The target is an MmcQ/YjbR family DNA-binding protein from Weissella.

Target sequence: MYTREQLIALVQDHTATHETYPFNKTNSHETIIWTVMKHTASNKITAMIFEREAVLYLTLKLTPDHVDEMIKTRGITRAYHMNKRHWITIAVNDTEATKQEMLGMLAESERLTKQ

Starting minibinder sequence: SDPNVANIDLSVKMLLDALGVDDKTTKKIAKIVMKKLKGDMRAMGKLDKATPDQLFDQMVKVFRKNAADFLKKYGVEIEAVLQ

Modelled complex:
């Protein structure tokens, strides 16, 4: 079971990213808190972390073929707000994906977004 | 305050931010895209009843229609946004 803080730390420890909140600024009407992990080299999004209805989510970029494979896994879907060919969302506490599988996907997301 | 329209505004901003577009440019482009999207949907009589998928599709059309302008004025490559 991951907490939000543990998931943020996992991403920070395994990628060259920094924590930002570009969609929850002062006077924002957005009710979901979007933790956006931006790659230090490219300023691109490597990962997003959010909670909805008490479920903790991690959104990552993969190759299109890898997206098509991973969405067959319980708890992994195409991302709602992002390009659905490249982005998945993982319910990290309700998925069959192992920690090793998630770390592999996180490494792929960094590889795709660092440049 | 239609939640589907608010969600598509967030999608516009996330797609641009995902490519590393700076915050100031993201706000400018998002404002243009949302104004054109709402205008298009209103002209079709669909603004208050459009599904999330219909709004996303219209967002893609707006980005493509304005791609040359966004590239020229802001240096933003729209096809990378829309892959």
């Amino acid at each position: 079971m991951y907490t939000r803080e543990q998931l943020i730390a996992l991403v920070q420890d395994h990628t060259a990213t920094h924590e930002t909140y570009p969609f929850n600024k002062t006077n924002s009407h957005e009710t979901i808190i979007w933790t956006v992990m931006k790659h230090t080299a490219s300023n691109k999004i490597t990962a997003m972390i959010f909670e909805r209805e008490a479920v903790l989510y991690l959104t990552l970029k993969l190759t299109p073929d890898h997206v098509d494979e991973m969405i067959k896994t319980r708890g992994i879907t195409r991302a709602y707000h992002m390009n659905k060919r490249h982005w998945i969302t993982i319910a990290v506490n309700d998925t069959e994906a192992t920690k090793q599988e998630m770390l592999g996907m996180l490494a792929e997301s960094e590889r795709l977004t660092k440049q | 305050s239609d939640p589907n329209v608010a969600n598509i505004d967030l999608s516009v901003k996330m797609l641009l931010d995902a490519l590393g577009v700076d915050d100031k440019t993201t706000k400018k482009i998002a404002k243009i895209v949302m104004k054109k999207l709402k205008g298009d949907m209103r002209a079709m009589g669909k603004l208050d009843k459009a599904t999330p998928d219909q709004l996303f599709d219209q967002m893609v059309k707006v980005f493509r229609k304005n791609a040359a302008d966004f590239l020229k004025k802001y240096g933003v490559e729209i096809e990378a946004v829309l892959q």

All structures here are predicted, and every binding outcome is inferred from them rather than measured.

Step 1 introduces Asn7Phe/Lys13Tyr into helix 1 of the binder, and predicted binding drops. Asn7 lies against the target's Tyr80 and His81 and makes a backbone hydrogen bond to His81. Phe7 keeps the packing but loses the bond, while Tyr13 rests on target Phe23, which Lys13 only grazes. Elsewhere, binder Asp53 gains a salt bridge to target Lys84, but binder Leu15 leaves target Met82. The losses may outweigh the gains, although neither mutation can be blamed alone. The starting design is retained.

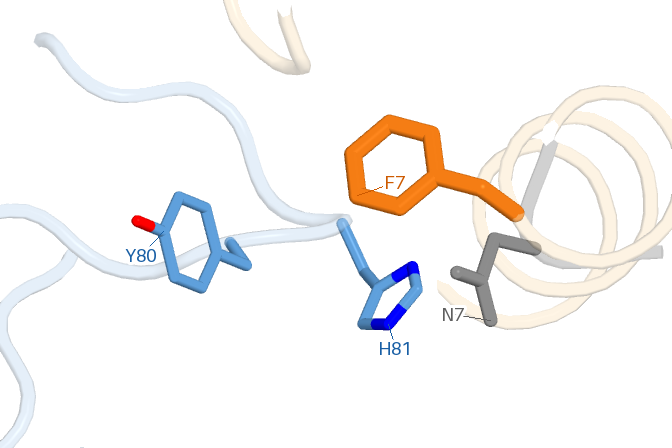
Asn7Phe, with the old side chain in gray, the new one in orange, and target Tyr80 and His81 in blue. Here and below, any dashes link polar atoms that lie close in one sampled model; a bond that most other predictions lack is treated as absent in the text.

In step 2, the sequence containing Asn7Gln/Met14Val is predicted to bind far more loosely, and it is set aside. Met14 extends from helix 1 into a cluster formed by the target's Phe23, Trp34, Met48, His81 and Met82. A short, branched valine probably cannot fill the same space. However, the variant cannot be placed reliably on the target, so there are no new contacts to inspect, and Gln7 may share the responsibility.

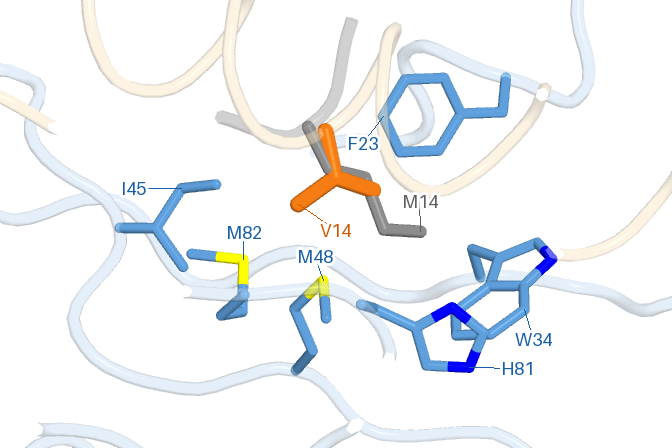
Met14Val among target Phe23, Trp34, Ile45, Met48, His81 and Met82.

Step 3 evaluates Phe56Ile, in helix 3, and the computed effect is inconsequential. Phe56 only brushes the target's His81 and Met82, and isoleucine makes no consistent contact, so there seems little to lose at this position. Binder Asn7 also gives up its packing on target Tyr80 and its backbone bond to His81, without evident cost. Phenylalanine stays.

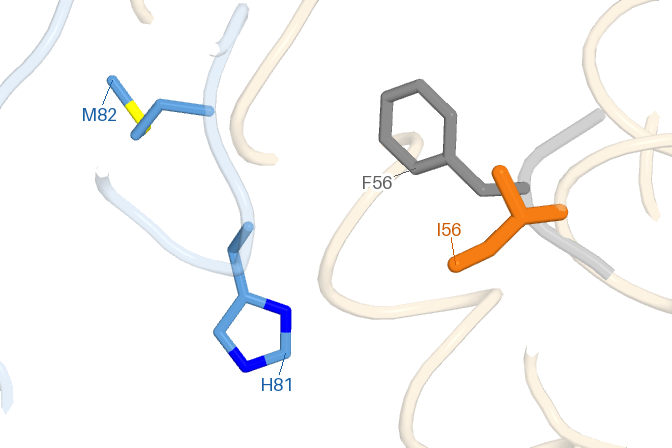
Phe56Ile with target His81 and Met82.

With Gly20Lys in step 4, modelled binding worsens. Gly20 sits in the loop after helix 1, just within reach of the target's Asn43 and Lys44. Lysine adds a hydrogen bond to the backbone of target Ser42, but target Ile45 loses both its backbone bond to binder Ala18 and its packing with binder Asp17. Leu15 also slips off target Met82. Glycine allows backbone shapes that other residues resist, which may help seat the end of the helix, and it is kept.

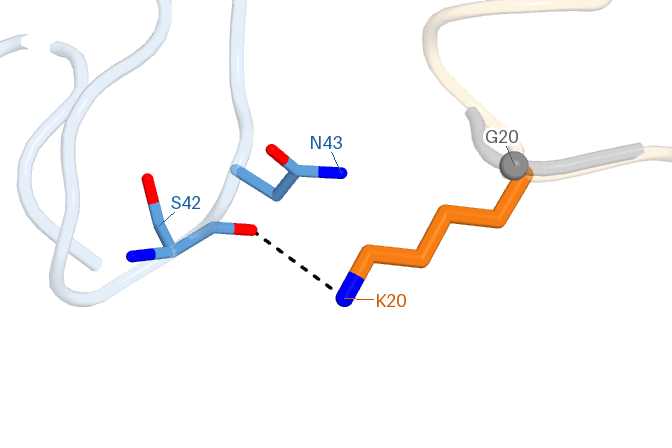
Gly20Lys near target Ser42 and Asn43, with the old binder laid onto the new pose.

The Asp17Val variant of step 5, set against the starting design, is predicted to be a far stronger binder. On helix 1, Asp17 forms a salt bridge with target Lys38, but it also lies against the target's nonpolar Pro22, Phe23 and Ile45. Valine gives up the bridge and covers the same patch, while binder Gly20 gains a backbone hydrogen bond to target Asn43. Stripping water from a carboxylate is costly, and the salt bridge probably does not repay that cost in such hydrophobic surroundings. Val17 is carried forward in the best design so far.

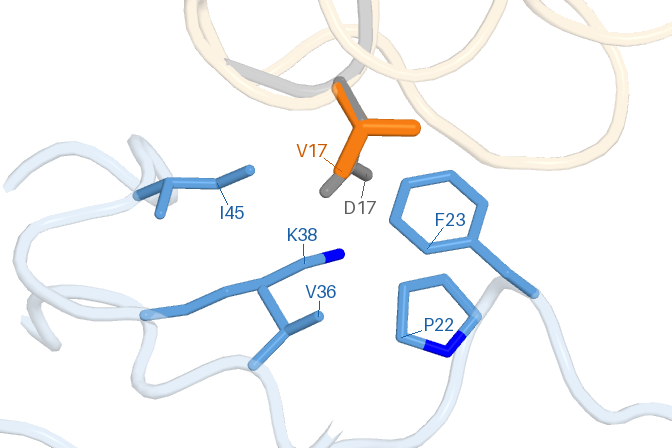
Asp17Val with target Pro22, Phe23, Val36, Lys38 and Ile45.

In step 6, the Ala18Gln mutation seems to hurt predicted binding and is dropped. Near the end of helix 1, Ala18 nestles against target Ile45, and their backbones share a hydrogen bond. Glutamine reaches farther, touching the target's Met82 and Trp87 and hydrogen bonding to the latter. Yet the backbone bond disappears, and binder Leu15 loses its hold on target Met82 and Asn83. A small side chain may be what lets the two main chains meet.

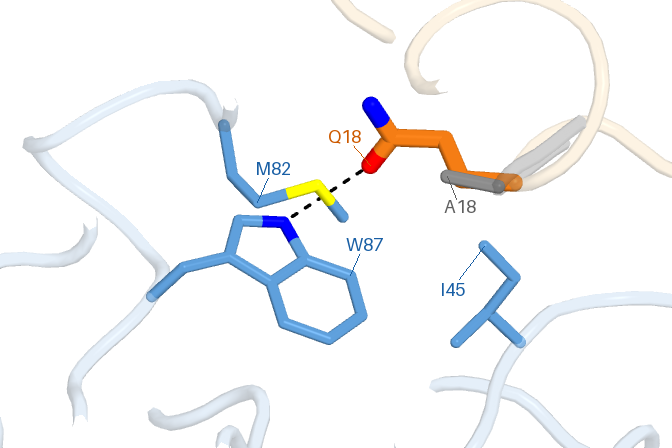
Ala18Gln with target Ile45, Met82 and Trp87.

Given Met14Phe in step 7, computed binding drops. Phenylalanine touches the same target residues as methionine, namely Phe23, Trp34, Met48, His81 and Met82, so the contacts alone do not explain the result. One possibility is that a flexible chain fits this cluster better than a rigid ring of similar hydrophobicity. Met14 remains.

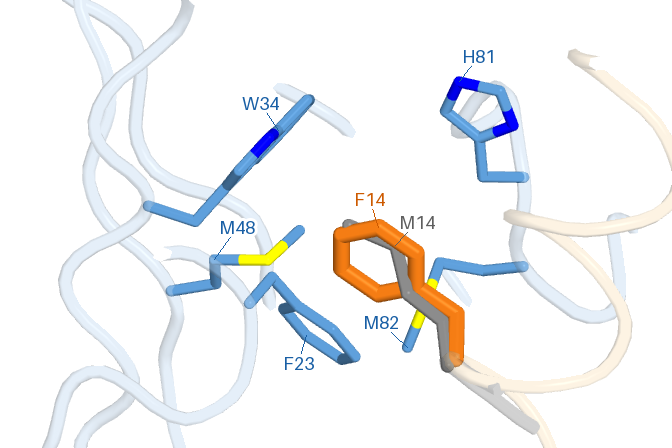
Met14Phe among target Phe23, Trp34, Met48, His81 and Met82.

In step 8, the sequence containing Lys13Arg is expected to bind with about the same tightness. In the best design so far, Lys13 leans on target Phe23, and arginine does likewise. Both carry a positive charge at the end of a long aliphatic stem, which presumably makes them interchangeable here. Lysine is retained.

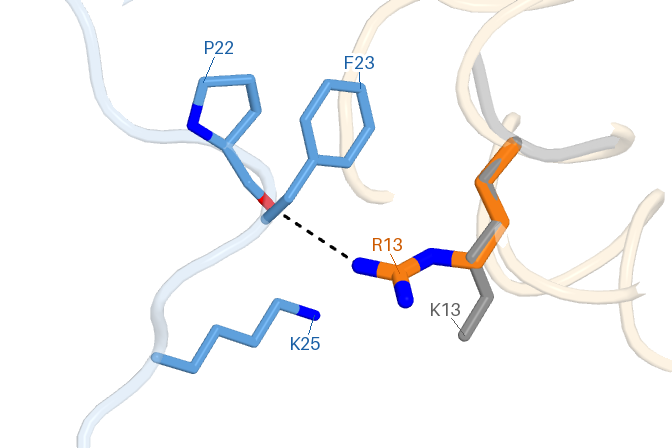
Lys13Arg near target Pro22, Phe23 and Lys25.

Step 9 evaluates Ser11Arg/Pro52Met, and the predicted effect is strongly detrimental. On helix 1, Ser11 touches target His81 and hydrogen bonds to it. Arginine still touches His81 but bonds instead to the backbone of target Tyr80, and it brings a positive charge close to target Lys84. Binder Asn7 and Leu15 both lose packing. In helix 3, Met52 loses only the glancing contact of proline with target Tyr80. Crowding and repulsion at position 11 are plausible causes, though removing the proline may also matter. Neither mutation is kept.

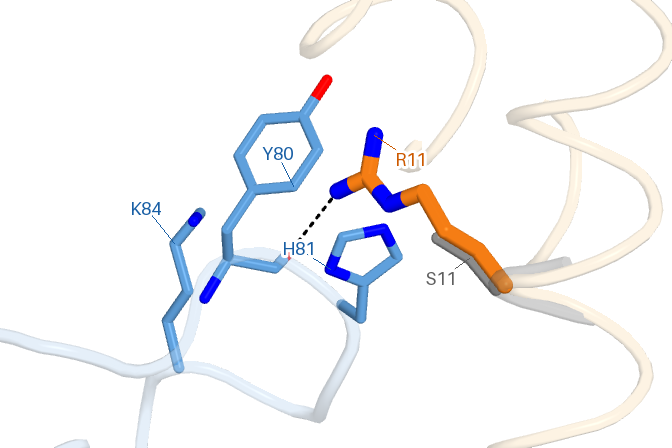
Ser11Arg with target Tyr80, His81 and Lys84.

With Ser11His/Val17Tyr in step 10, predicted binding worsens, and the pair is discarded. His11 rests on target His81 without the hydrogen bond that serine makes. Tyr17 covers the target's Pro22, Phe23 and Ile45 as valine does, but neighboring Ala18 loses both its packing and its backbone bond with Ile45. The salt bridge from binder Asp23 to target Lys25 also breaks. Either larger side chain could be propping the helix away from the surface.

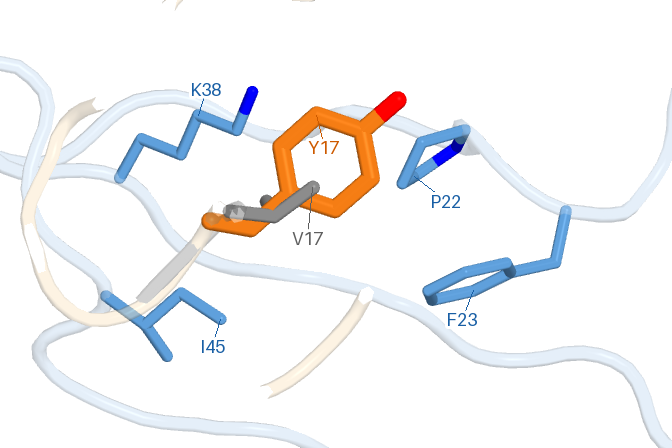
Val17Tyr with target Pro22, Phe23, Lys38 and Ile45.

The Gln83His variant of step 11, set against the best design so far, is modelled as an equivalent binder. Gln83, the binder's C-terminal residue, makes a backbone hydrogen bond to target Asn83. Histidine merely skims the target's Asn83 and Arg85, and the backbone bond from binder Leu82 to Asn83 goes too. Such bonds may be worth little at a chain end, which is often mobile. Glutamine stays.

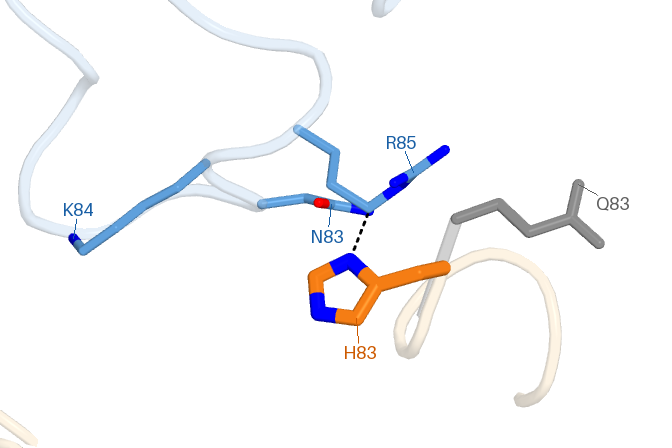
Gln83His near target Asn83, Lys84 and Arg85.

In step 12, the Leu10Thr mutation appears to hurt computed binding. Leu10, on helix 1, fits against the rings of the target's Phe23, Trp34 and His81, whereas the shorter, more polar threonine reaches only His81. The lost hydrophobic contact with Phe23 and Trp34 is the likely cause, and leucine is kept.

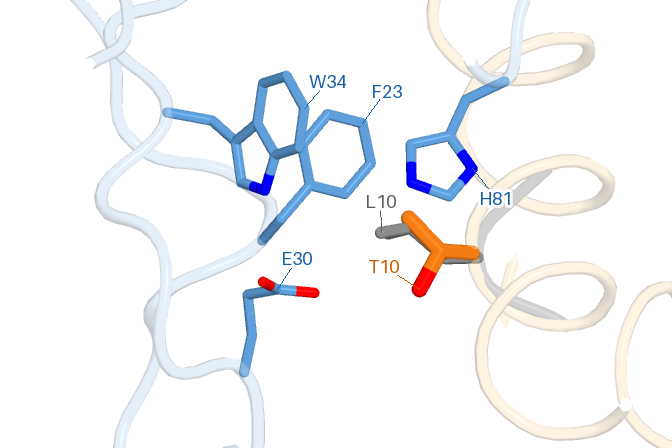
Leu10Thr with target Phe23, Glu30, Trp34 and His81.

Given Met14Glu/Asp23Ile in step 13, predicted binding drops sharply, and no dependable arrangement of the complex emerges. Glutamate puts a charge where Met14 meets the target's largely nonpolar cluster, while isoleucine in helix 2 cannot make the salt bridge of Asp23 to target Lys25. The cost of burying a carboxylate is the more likely explanation, but this pair does not separate the two effects. Both mutations are dropped.

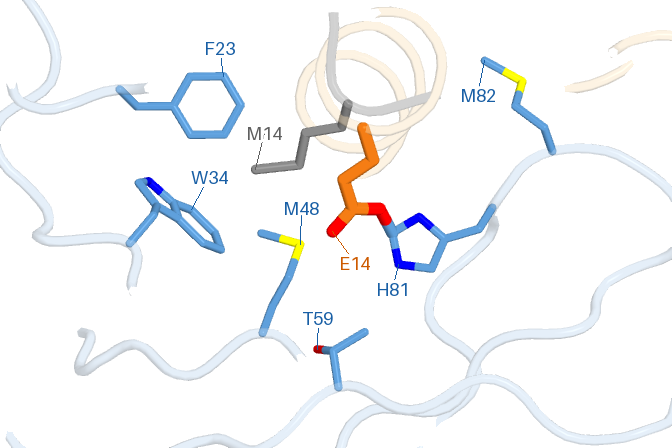
Met14Glu among target Phe23, Trp34, Met48, Thr59, His81 and Met82.

In step 14, the sequence containing Asp23Leu is predicted to bind about as tightly as the best design so far. Leucine trades the salt bridge with target Lys25 for nonpolar contact with target Pro22. The bridge therefore seems replaceable, which strengthens the suspicion that Glu14 causes the loss in step 13. With nothing gained, Asp23 remains.

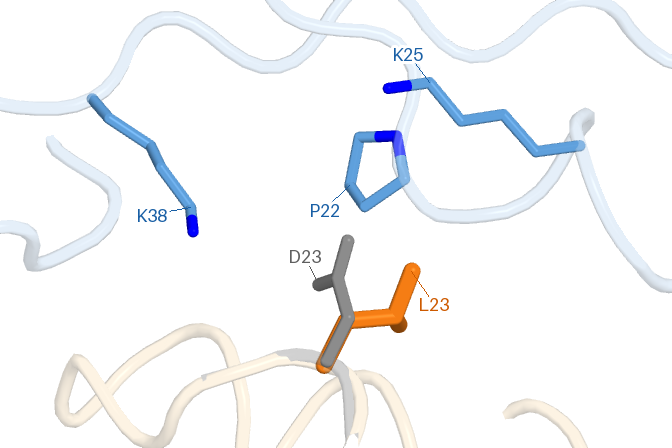
Asp23Leu near target Pro22, Lys25 and Lys38.

Step 15 evaluates Phe56Trp, and the computed effect is beneficial. In the best design so far, Phe56 has no lasting contact with the target, but tryptophan reaches from helix 3 to the target's His81 and Asn83. The larger indole ring apparently spans a gap that phenylalanine and isoleucine leave open, which would also explain the level result of step 3. Trp56 is carried forward alongside Val17.

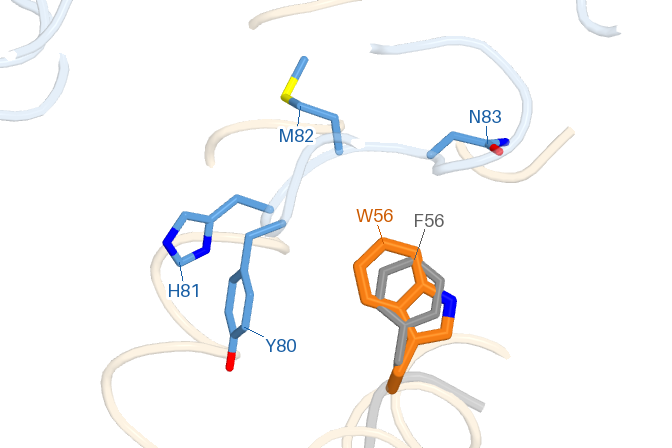
Phe56Trp with target Tyr80, His81, Met82 and Asn83.

With Leu10Phe/Lys13Met in step 16, modelled binding worsens greatly. Like leucine, Phe10 contacts the target's Phe23, Trp34 and His81, while Met13 keeps only a faint touch on Phe23, where lysine packs. These modest differences do not account for so large a loss. The ring may fit poorly, or the charge of lysine may matter, and neither mutation is adopted.

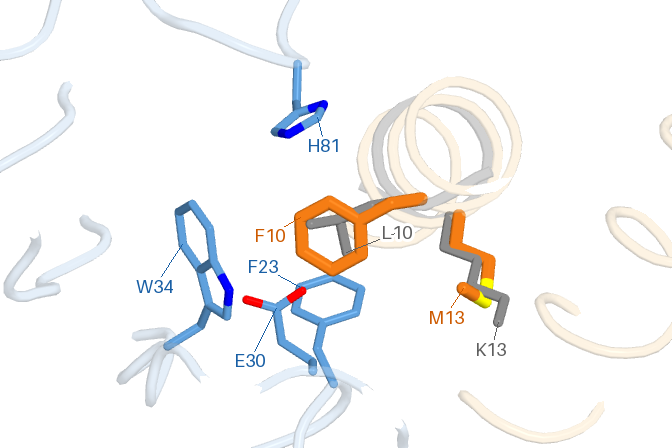
Leu10Phe/Lys13Met with target Phe23, Glu30, Trp34 and His81.

The Leu15Gln/Leu19Ala variant of step 17, set against the best design so far, is predicted to be a stronger binder. Both positions lie in helix 1. Gln15 preserves the packing of leucine on target Met82 and adds a hydrogen bond to the backbone of target Asn83, while Ala19, like Leu19, hardly reaches target Lys44. Binder Ser11 gains a bond to the backbone of target His81, and binder Ala18 and Gln83 pick up target Trp87, although Trp56 leaves His81. Glutamine plausibly suits a site where a nonpolar side chain adjoins an available backbone group, but the credit belongs to the pair, and both are kept.

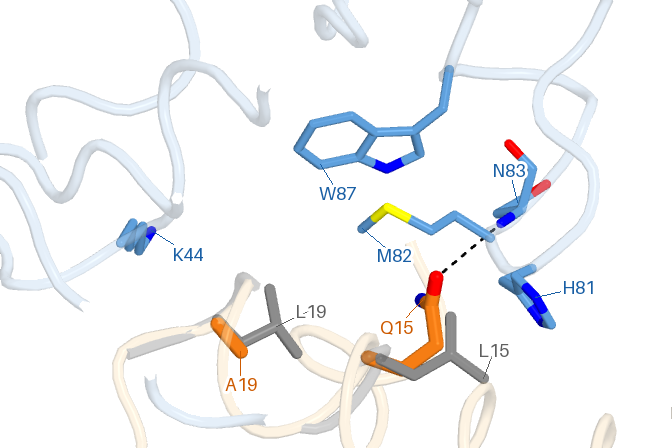
Leu15Gln/Leu19Ala with target Lys44, His81, Met82, Asn83 and Trp87.

The best design overall carries Leu15Gln/Asp17Val/Leu19Ala/Phe56Trp and is predicted to bind far better than the starting design, with a confidently modelled interface.

Final sequence: SDPNVANIDLSVKMQLVAAGVDDKTTKKIAKIVMKKLKGDMRAMGKLDKATPDQLWDQMVKVFRKNAADFLKKYGVEIEAVLQ

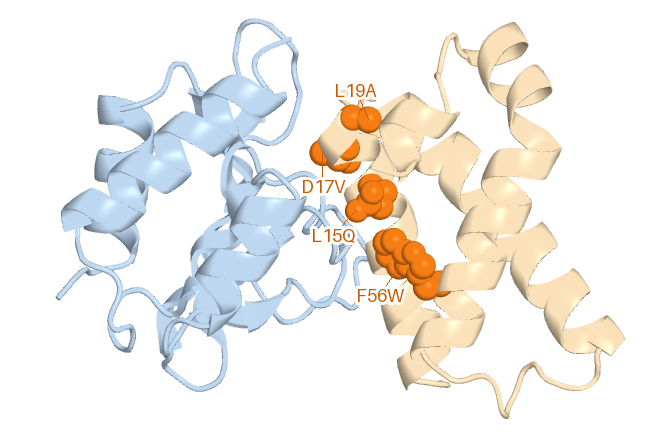
The whole final complex, with the target in pale blue, the binder in pale orange and the side chains that differ from the start as orange spheres.

Against this target, the predictions favor an interface carried by helix 1 of the binder, with hydrophobic side chains of well-matched size. Leu10 and the flexible Met14 meet the cluster around the target's Phe23, Trp34 and His81. Val17 covers target Phe23 and Ile45, where it is much preferred to aspartate despite the lost salt bridge. Small residues are favored at Ser11, Ala18 and Gly20, which hydrogen bond to the target's His81, Ile45 and Asn43, respectively. Beside target Met82 and Asn83, the predictions favor the long reach of Trp56 and the packing and hydrogen bonding of Gln15, tested only together with Ala19.

The binder tolerates arginine at position 13, leucine at 23 and histidine at 83. The predictions argue against a short polar residue at 10, an aromatic ring at 14, and long side chains at 18 or 20 that gain contacts at the expense of the backbone bond to target Ile45. On the less certain evidence of paired mutations, they also disfavor a short or charged residue at 14 and bulky ones at 11 or 17, particularly one that brings a positive charge near target Lys84.